Engineer: The binder covers a mostly helical face of a TPR_REGION domain-containing protein from Spiruromorpha.

The target sequence is: NVRIIEMAKIESTATTAEAERYRFEGNEHFRSFRYHNAIKSYTRSLECHETSPVLANRAQAYLNIKQYVLYFDLFKLK

The starting nanobody is: EVQLVESGGGLVQPGGSLRLSCTASGMIFRILGMGWYRQAPGNQRELAATIRSDGIINYADSVKGRFTISRDKNTVYLQMNSLKPEDTAVYYCHLFYETPDDTFASYWGQGTQVTVSS

A model of the two together, with the target as the first chain:
């Protein structure tokens, strides 16, 4: 079972690293006020590995695109 | 931890002027935007004026030509001229910022009352 645990750890580390790359890409879009692109990058990040900071950042990007539209991602955080 | 200190509200006659200010402090890595939203009794909070870190300014149609927003570092100002009774509302400073932990968040001031009445 050590071999299986090591393989699972390697896969989790790679998935987490890829999620982090998409998070950084999303943050760069966000800082440049490119909210649609930020949402796309954050969504890809979440598909790799779901984290609360990325959910929150995507929700904030939806709010910034906004107007009067309901933002269902905000309800997930609660 | 973030704080917003608002000032400048009050009671004024129609046609008068007020200047609101709001200073942000605390754990702020980067300010992305600041501005003012307002809420009259029984109404939803609505945008009055915002200014982005890249200089882009947005005004509600109802205040264009009468209100001027400006920013100096962590302080945002709203010059309100030719005030009308319909401008009566609580004005909330809004901060949009990046934390040192690379998250993006907003923060609201406590609000300052502006009353325009004869």
């Amino acid at each position: 079972n050590v071999r299986i645990i090591e393989m699972a750890k390697i896969e989790s580390t790679a998935t987490t690293a890829e999620a982090e790359r998409y998070r950084f890409e999303g943050n760069e879009h966000f800082r440049s006020f490119r909210y649609h692109n930020a949402i796309k990058s954050y969504t890809r990040s979440l598909e790799c590995h779901e984290t609360s900071p990325v959910l929150a950042n995507r929700a904030q990007a939806y709010l910034n695109i906004k107007q009067y539209v309901l933002y269902f991602d905000l309800f997930k955080l609660k | 931890e973030v704080q917003l200190v608002e000032s400048g509200g009050g009671l004024v006659q129609p046609g008068g002027s007020l200047r609101l200010s709001c200073t942000a402090s605390g754990m702020i890595f980067r300010i992305l935007g600041m501005g003012w939203y307002r809420q009259a009794p029984g109404n939803q909070r609505e945008l009055a004026a915002t200014i982005r870190s890249d200089g882009i300014i947005n005004y509600a149609d109802s205040v264009k030509g009468r209100f001027t927003i400006s920013r100096d570092k962590n302080t945002v100002y709203l010059q309100m001229n030719s005030l009308k009774p319909e401008d009566t509302a609580v004005y909330y400073c809004h901060l949009f910022y990046e934390t040192p932990d690379d998250t993006f968040a907003s923060y609201w001031g406590q609000g300052t009352q502006v009353t325009v009445s004869s």

Analyst: Every structure and outcome here is computed, with no measurement behind it. Numbering runs sequentially along each chain, without an antibody scheme. Mutations are always in the binder, and each mutant is compared with the template, the best design so far.

Engineer: What does F96Y do? In CDR3, F96 rests against the target's F30 and N64.

Analyst: It is computed to be unfavorable. Tyrosine keeps those neighbors, reaches the target's F33 and Y35, and hydrogen-bonds to Y35 and N64. The added contacts don't explain the setback.

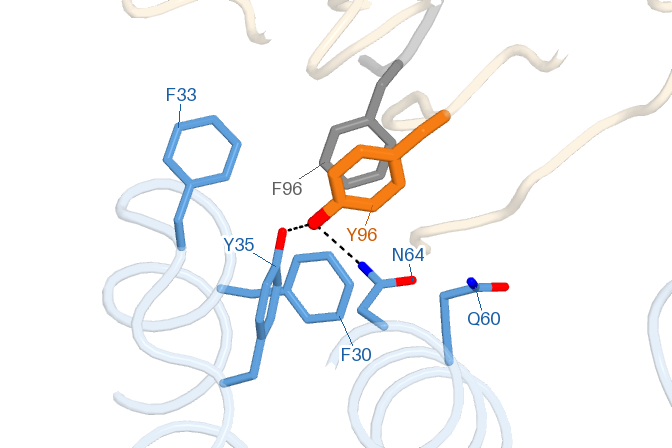
F96Y near target F30, F33, Y35 and N64, with the old side chain gray, the new one orange and target residues blue. Each close-up shows one of several predicted models, with close polar atoms joined by dashes; only those that persist from model to model count as bonds in the text.

Engineer: And D54Y, where the CDR2 aspartate lies against the target's F33?

Analyst: That is also computed to be unfavorable. Tyrosine finds no lasting partner, so the lost F33 contact may be the cost.

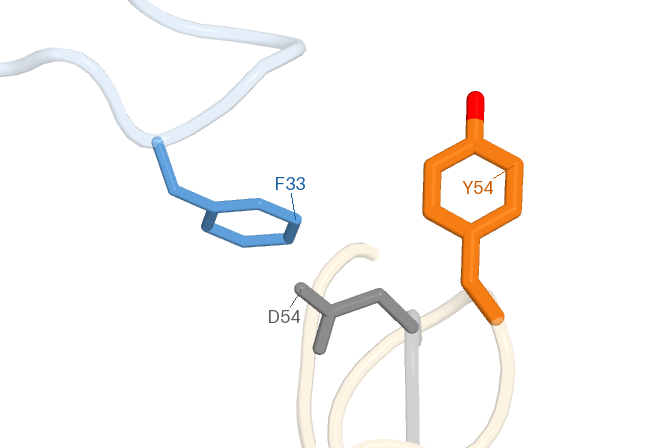
D54Y beside target F33.

Engineer: Take L32V with F104G. In CDR1, L32 touches the target's F30. In CDR3, F104 nestles among target N27, F30, R31 and N57, its backbone hydrogen-bonded to N57.

Analyst: The pair is computed to be strongly unfavorable, with no reliable placement of the binder. Both mutations remove hydrophobic bulk near F30, but their effects can't be separated.

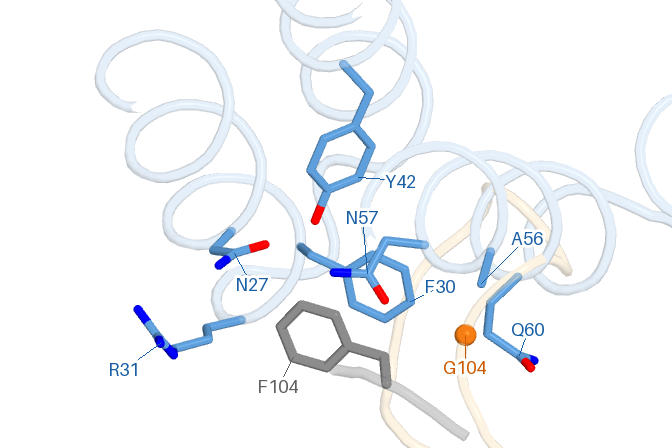
F104G overlaid on the template's pose, near target N27, F30, R31 and N57.

Engineer: What about F104K alone, replacing that same ring?

Analyst: Computed to be highly unfavorable, it leaves the binding mode uncertain. A flexible, charged lysine probably substitutes poorly for a flat ring between the target's F30 and positive R31.

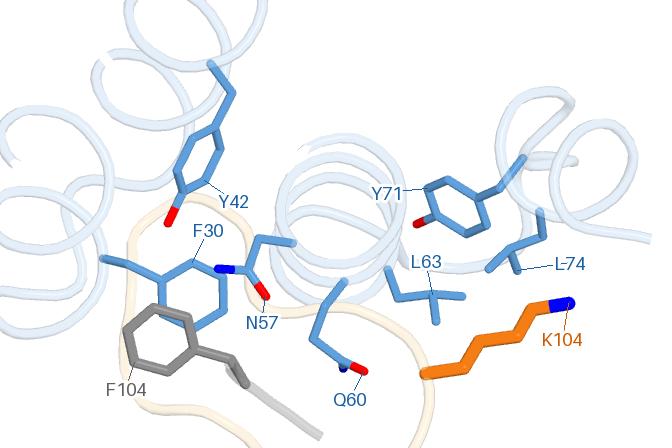
F104K overlaid on the template's pose, near target F30, Y42, N57 and Q60.

Engineer: S106 in CDR3 only grazes the target's Q60. How does S106L fare?

Analyst: It is computed to be very unfavorable, and no dependable complex emerges. Leucine may crowd this polar spot or disturb the loop, though so light a contact explains little.

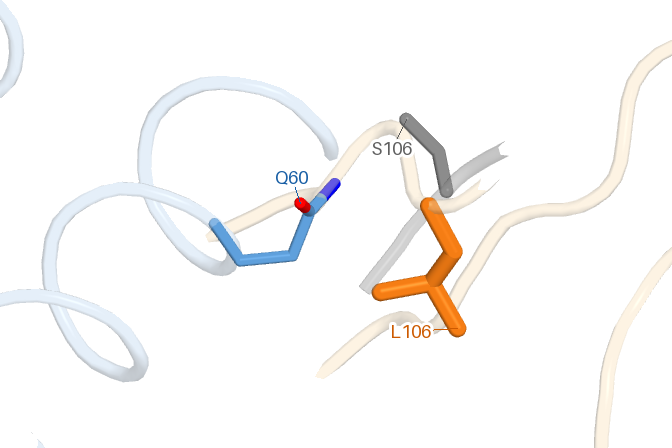
S106L overlaid on the template's pose, beside target Q60.

Engineer: Suppose F96L and F104L come together, replacing the rings on either side of CDR3 that touch the target's F30.

Analyst: The combination is computed to be strongly unfavorable, and the binder's position becomes doubtful. Leucine preserves hydrophobicity without the aromatic shape, which could matter at either site.

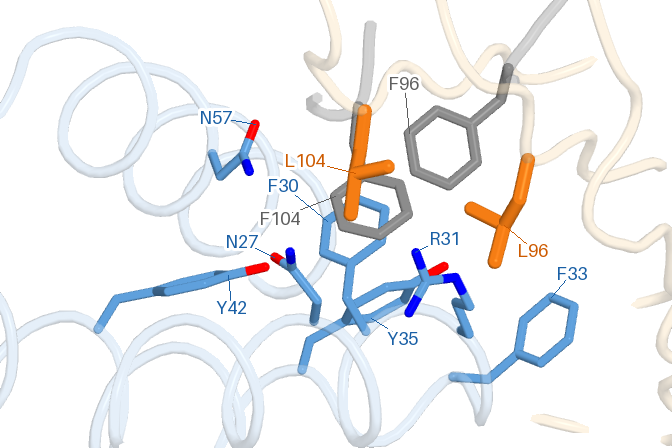
F96L and F104L near target N27, F30, R31 and N57.

Engineer: How about R30K with D54P? R30 in CDR1 sits near the target's like-charged R31, while D54 touches its F33.

Analyst: Together they are computed to be unfavorable. Neither new residue holds a contact. Losing F33 would echo D54Y, but lysine could contribute too.

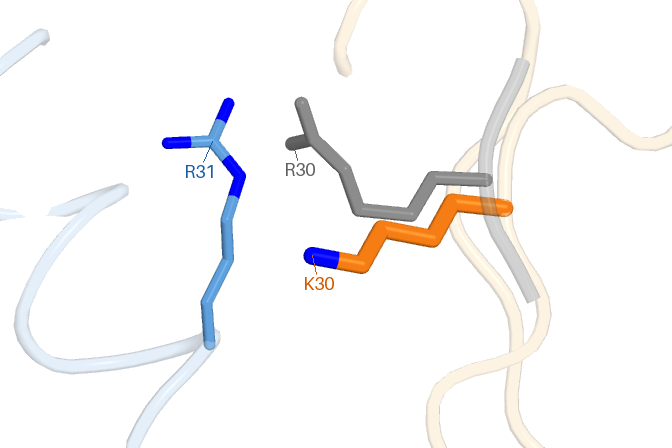
R30K beside target R31.

Engineer: Consider D102G with F104I. In CDR3, D102 forms a salt bridge with the target's R31 and a backbone hydrogen bond to its N57. F104 touches those residues too.

Analyst: This mutant is computed to be severely unfavorable, without a trustworthy pose. Every mutant lacking F104 has suffered, which casts suspicion on the isoleucine without isolating it.

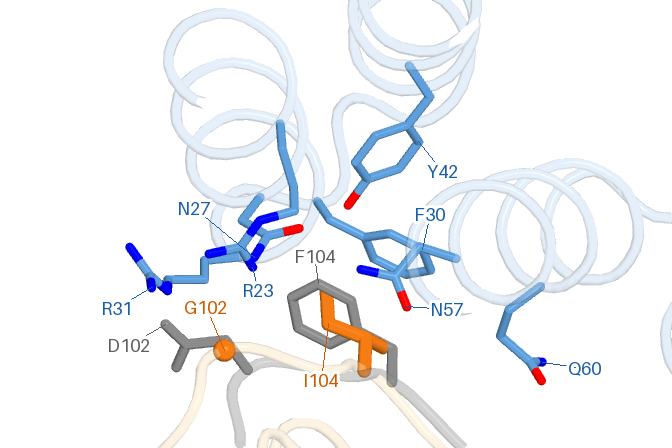
D102G and F104I near target N27, F30, R31 and N57.

Engineer: And D102G by itself, giving up that salt bridge?

Analyst: It is computed to be favorable and becomes the template. The glycine backbone hydrogen-bonds to the target's N27 as well as N57, and binder R30 now leans on target R31. Glycine's flexibility plausibly lets the loop fit closer. This also points to F104I as the preceding pair's problem.

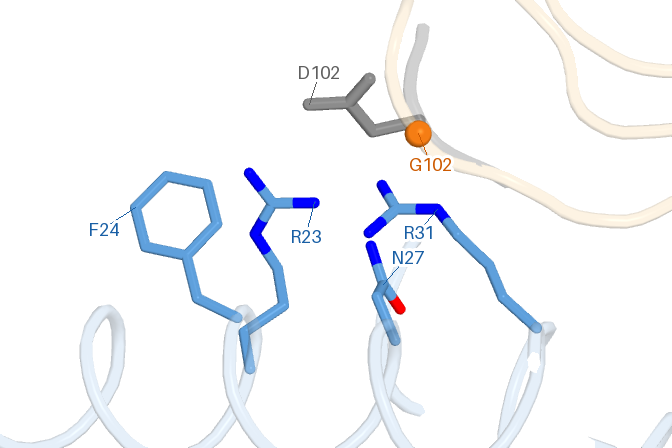
D102G near target R23, F24, N27 and R31.

Engineer: What happens with I56W, at a CDR2 position with no consistent target contact?

Analyst: It is computed to be neutral, so the template stays. Tryptophan skims the target's Y68 and binder T103 settles against target N57, apparently too little to matter.

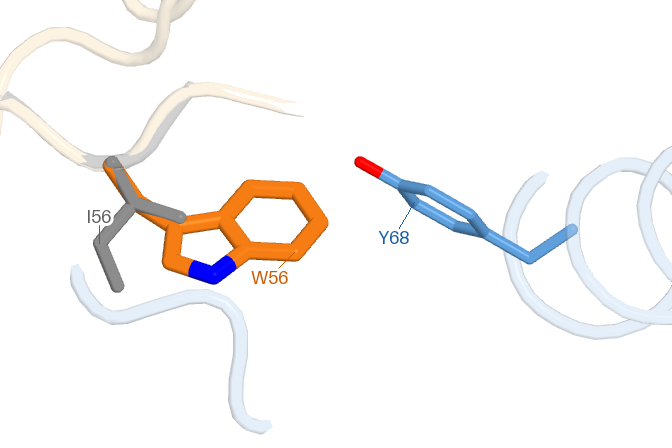
I56W near target Y68, with the old binder overlaid on the new pose.

Engineer: E98 in CDR3 lies against the target's R31 and forms a salt bridge with it. What of E98W?

Analyst: The change is computed to be highly unfavorable, leaving no convincing pose. With D102 gone, E98 is R31's remaining acidic partner, so lost charge pairing is a likely cause, as is tryptophan's bulk.

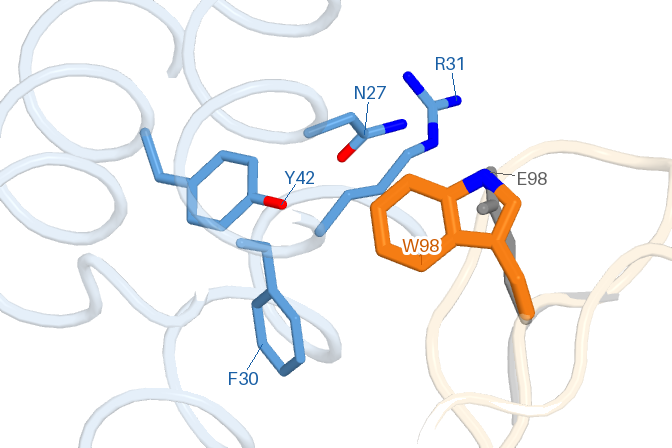
E98W overlaid on the template's pose, near target N27, F30 and R31.

Engineer: And F96L alone? In this template, F96 touches the target's F30 and Q60.

Analyst: That is computed to be favorable, and it is carried forward. Leucine keeps those contacts and adds target N64. The backbone of binder S106 gains a hydrogen bond to Q60, though binder R30 stops packing against R31. A smaller side chain may let CDR3 seat better. F104L now looks the likelier liability in the earlier double mutant, although that template differed.

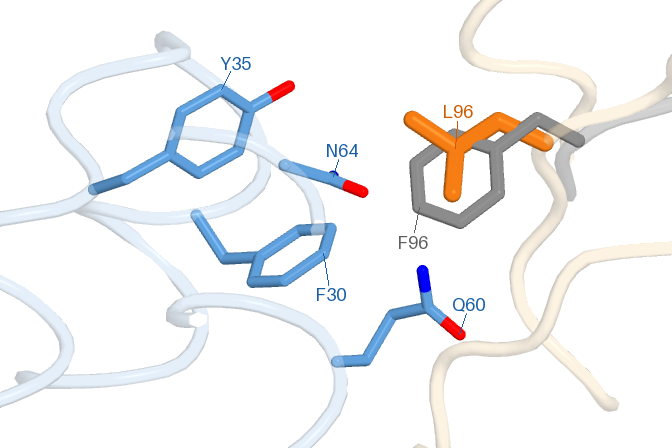
F96L near target F30, Y35, Q60 and N64.

Engineer: R52 in CDR2 rests on the target's F33. What does R52P do?

Analyst: It is computed to make little difference and isn't kept. Proline still touches F33, but the binder shifts. Its L32 meets target R31, and its framework Y37 and L47 reach target L70. Meanwhile D54 leaves F33, and L96 leaves Q60 and N64. Gains and losses seem to cancel.

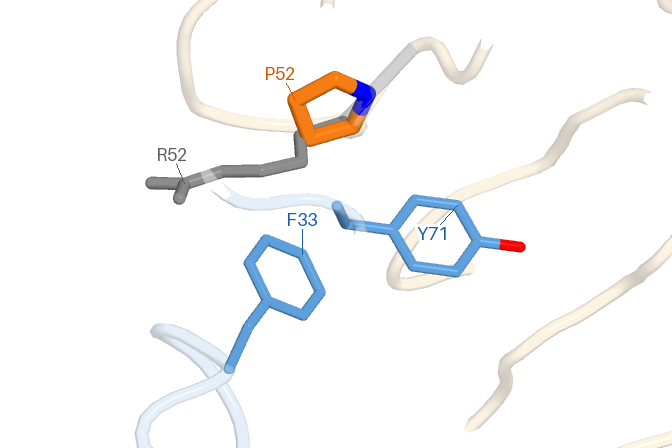
R52P near target F33 and Y71, with the old binder overlaid on the new pose.

Engineer: Take G33E with T103V. G33 in CDR1 has no regular target partner, and T103 in CDR3 lies against the target's P53.

Analyst: Computed to be favorable, the pair gives a new template. E33 has no stable contact either, and V103 lightly brushes the target's P53 and N57. In the framework, Y37 now meets target Y71 and A60 meets target F75. That broader footprint may explain the gain, but neither mutation can be credited alone.

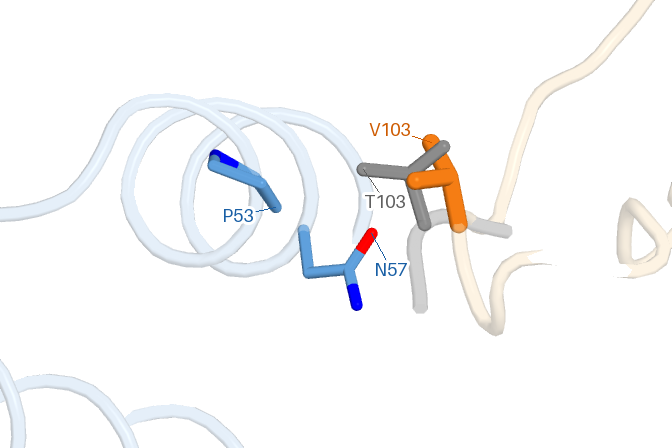
T103V near target P53 and N57.

Engineer: What about I56T, where the isoleucine still has no steady partner?

Analyst: It is computed to be neutral, and I56 stays. Threonine makes no lasting contact either. The framework contacts with target Y71 and F75 disappear, which cautions against crediting them too much.

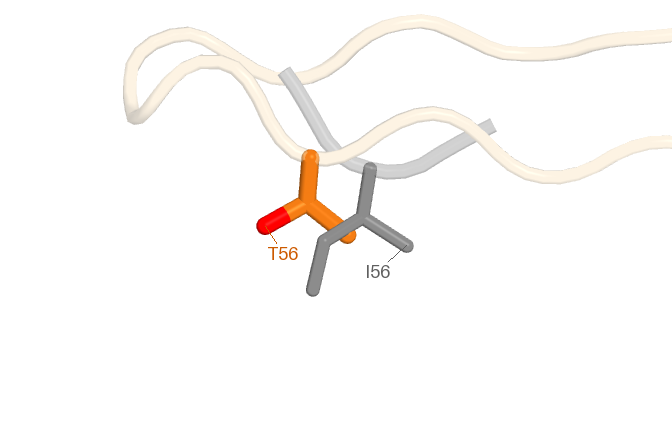
I56T, with no target residue close enough to draw.

Engineer: Suppose L96I joins V103L. L96 touches the target's F30, Q60 and N64, while V103 skims its P53 and N57.

Analyst: They are computed to be strongly unfavorable, with no well-defined placement. Moving the branch point at 96 or lengthening 103 could misalign CDR3, and either might be responsible.

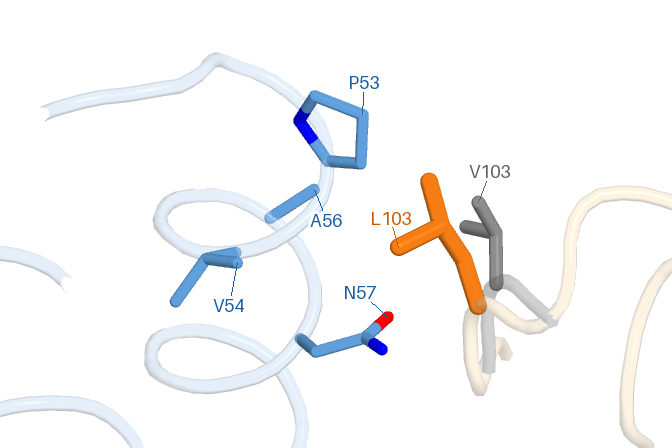
V103L overlaid on the template's pose, near target P53, V54, A56 and N57.

Engineer: And V103P, replacing that valine beside the target's P53 and N57?

Analyst: It is computed to be very unfavorable. Proline just grazes N57, binder G102 loses its backbone hydrogen bond to that residue, and the framework lets go of target Y71 and F75. Proline's constrained backbone probably distorts the loop.

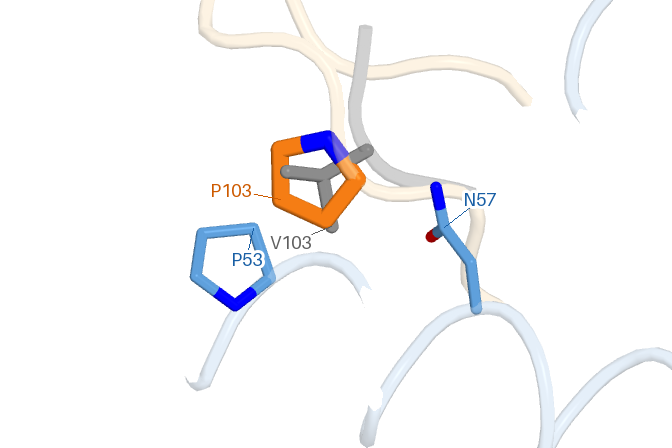
V103P near target P53 and N57.

Engineer: Which design comes out best overall?

Analyst: The template carrying G33E, F96L, D102G and T103V. It is computed to be far more favorable than the start, with a confidently predicted interface.

Its sequence is: EVQLVESGGGLVQPGGSLRLSCTASGMIFRILEMGWYRQAPGNQRELAATIRSDGIINYADSVKGRFTISRDKNTVYLQMNSLKPEDTAVYYCHLLYETPDGVFASYWGQGTQVTVSS

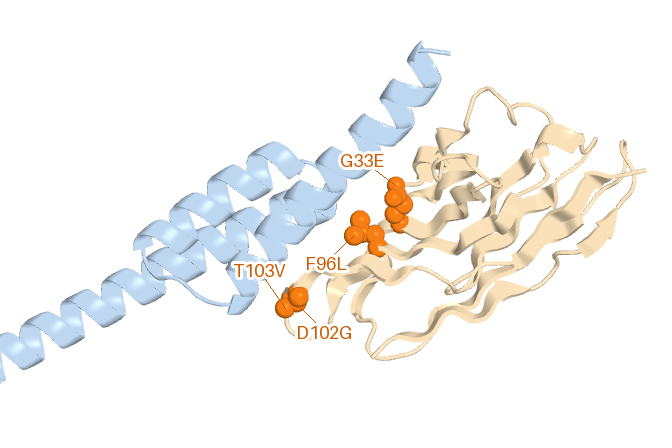
The final complex, with the target pale blue, the binder pale orange and side chains differing from the start as orange spheres.

Engineer: So what does this target want from a binder?

Analyst: The predictions favor a CDR3 fitted around the target's N27, F30, R31 and N57. That means phenylalanine at binder position 104, glutamate at 98 to pair with R31, and glycine at 102 with its backbone bonded to N27 and N57. At 96, leucine is preferred to an aromatic ring against target F30, Q60 and N64. Serine at 106 offers its backbone to Q60, and valine at 103 is supported only together with E33.

Around that core, binder L32 and R52 cover target F33. In the framework, Y37 reaches target Q67 and Y71, A60 meets F75, and E46 pairs with K78, though none of these three positions is varied. Position 56 appears tolerant.

The predictions argue against replacing F104 or D54, and against tryptophan at 98, leucine at 106, proline at 103, or I96 combined with L103. They also warn against judging by added contacts, since tyrosine at 96 gains hydrogen bonds and still fares worse.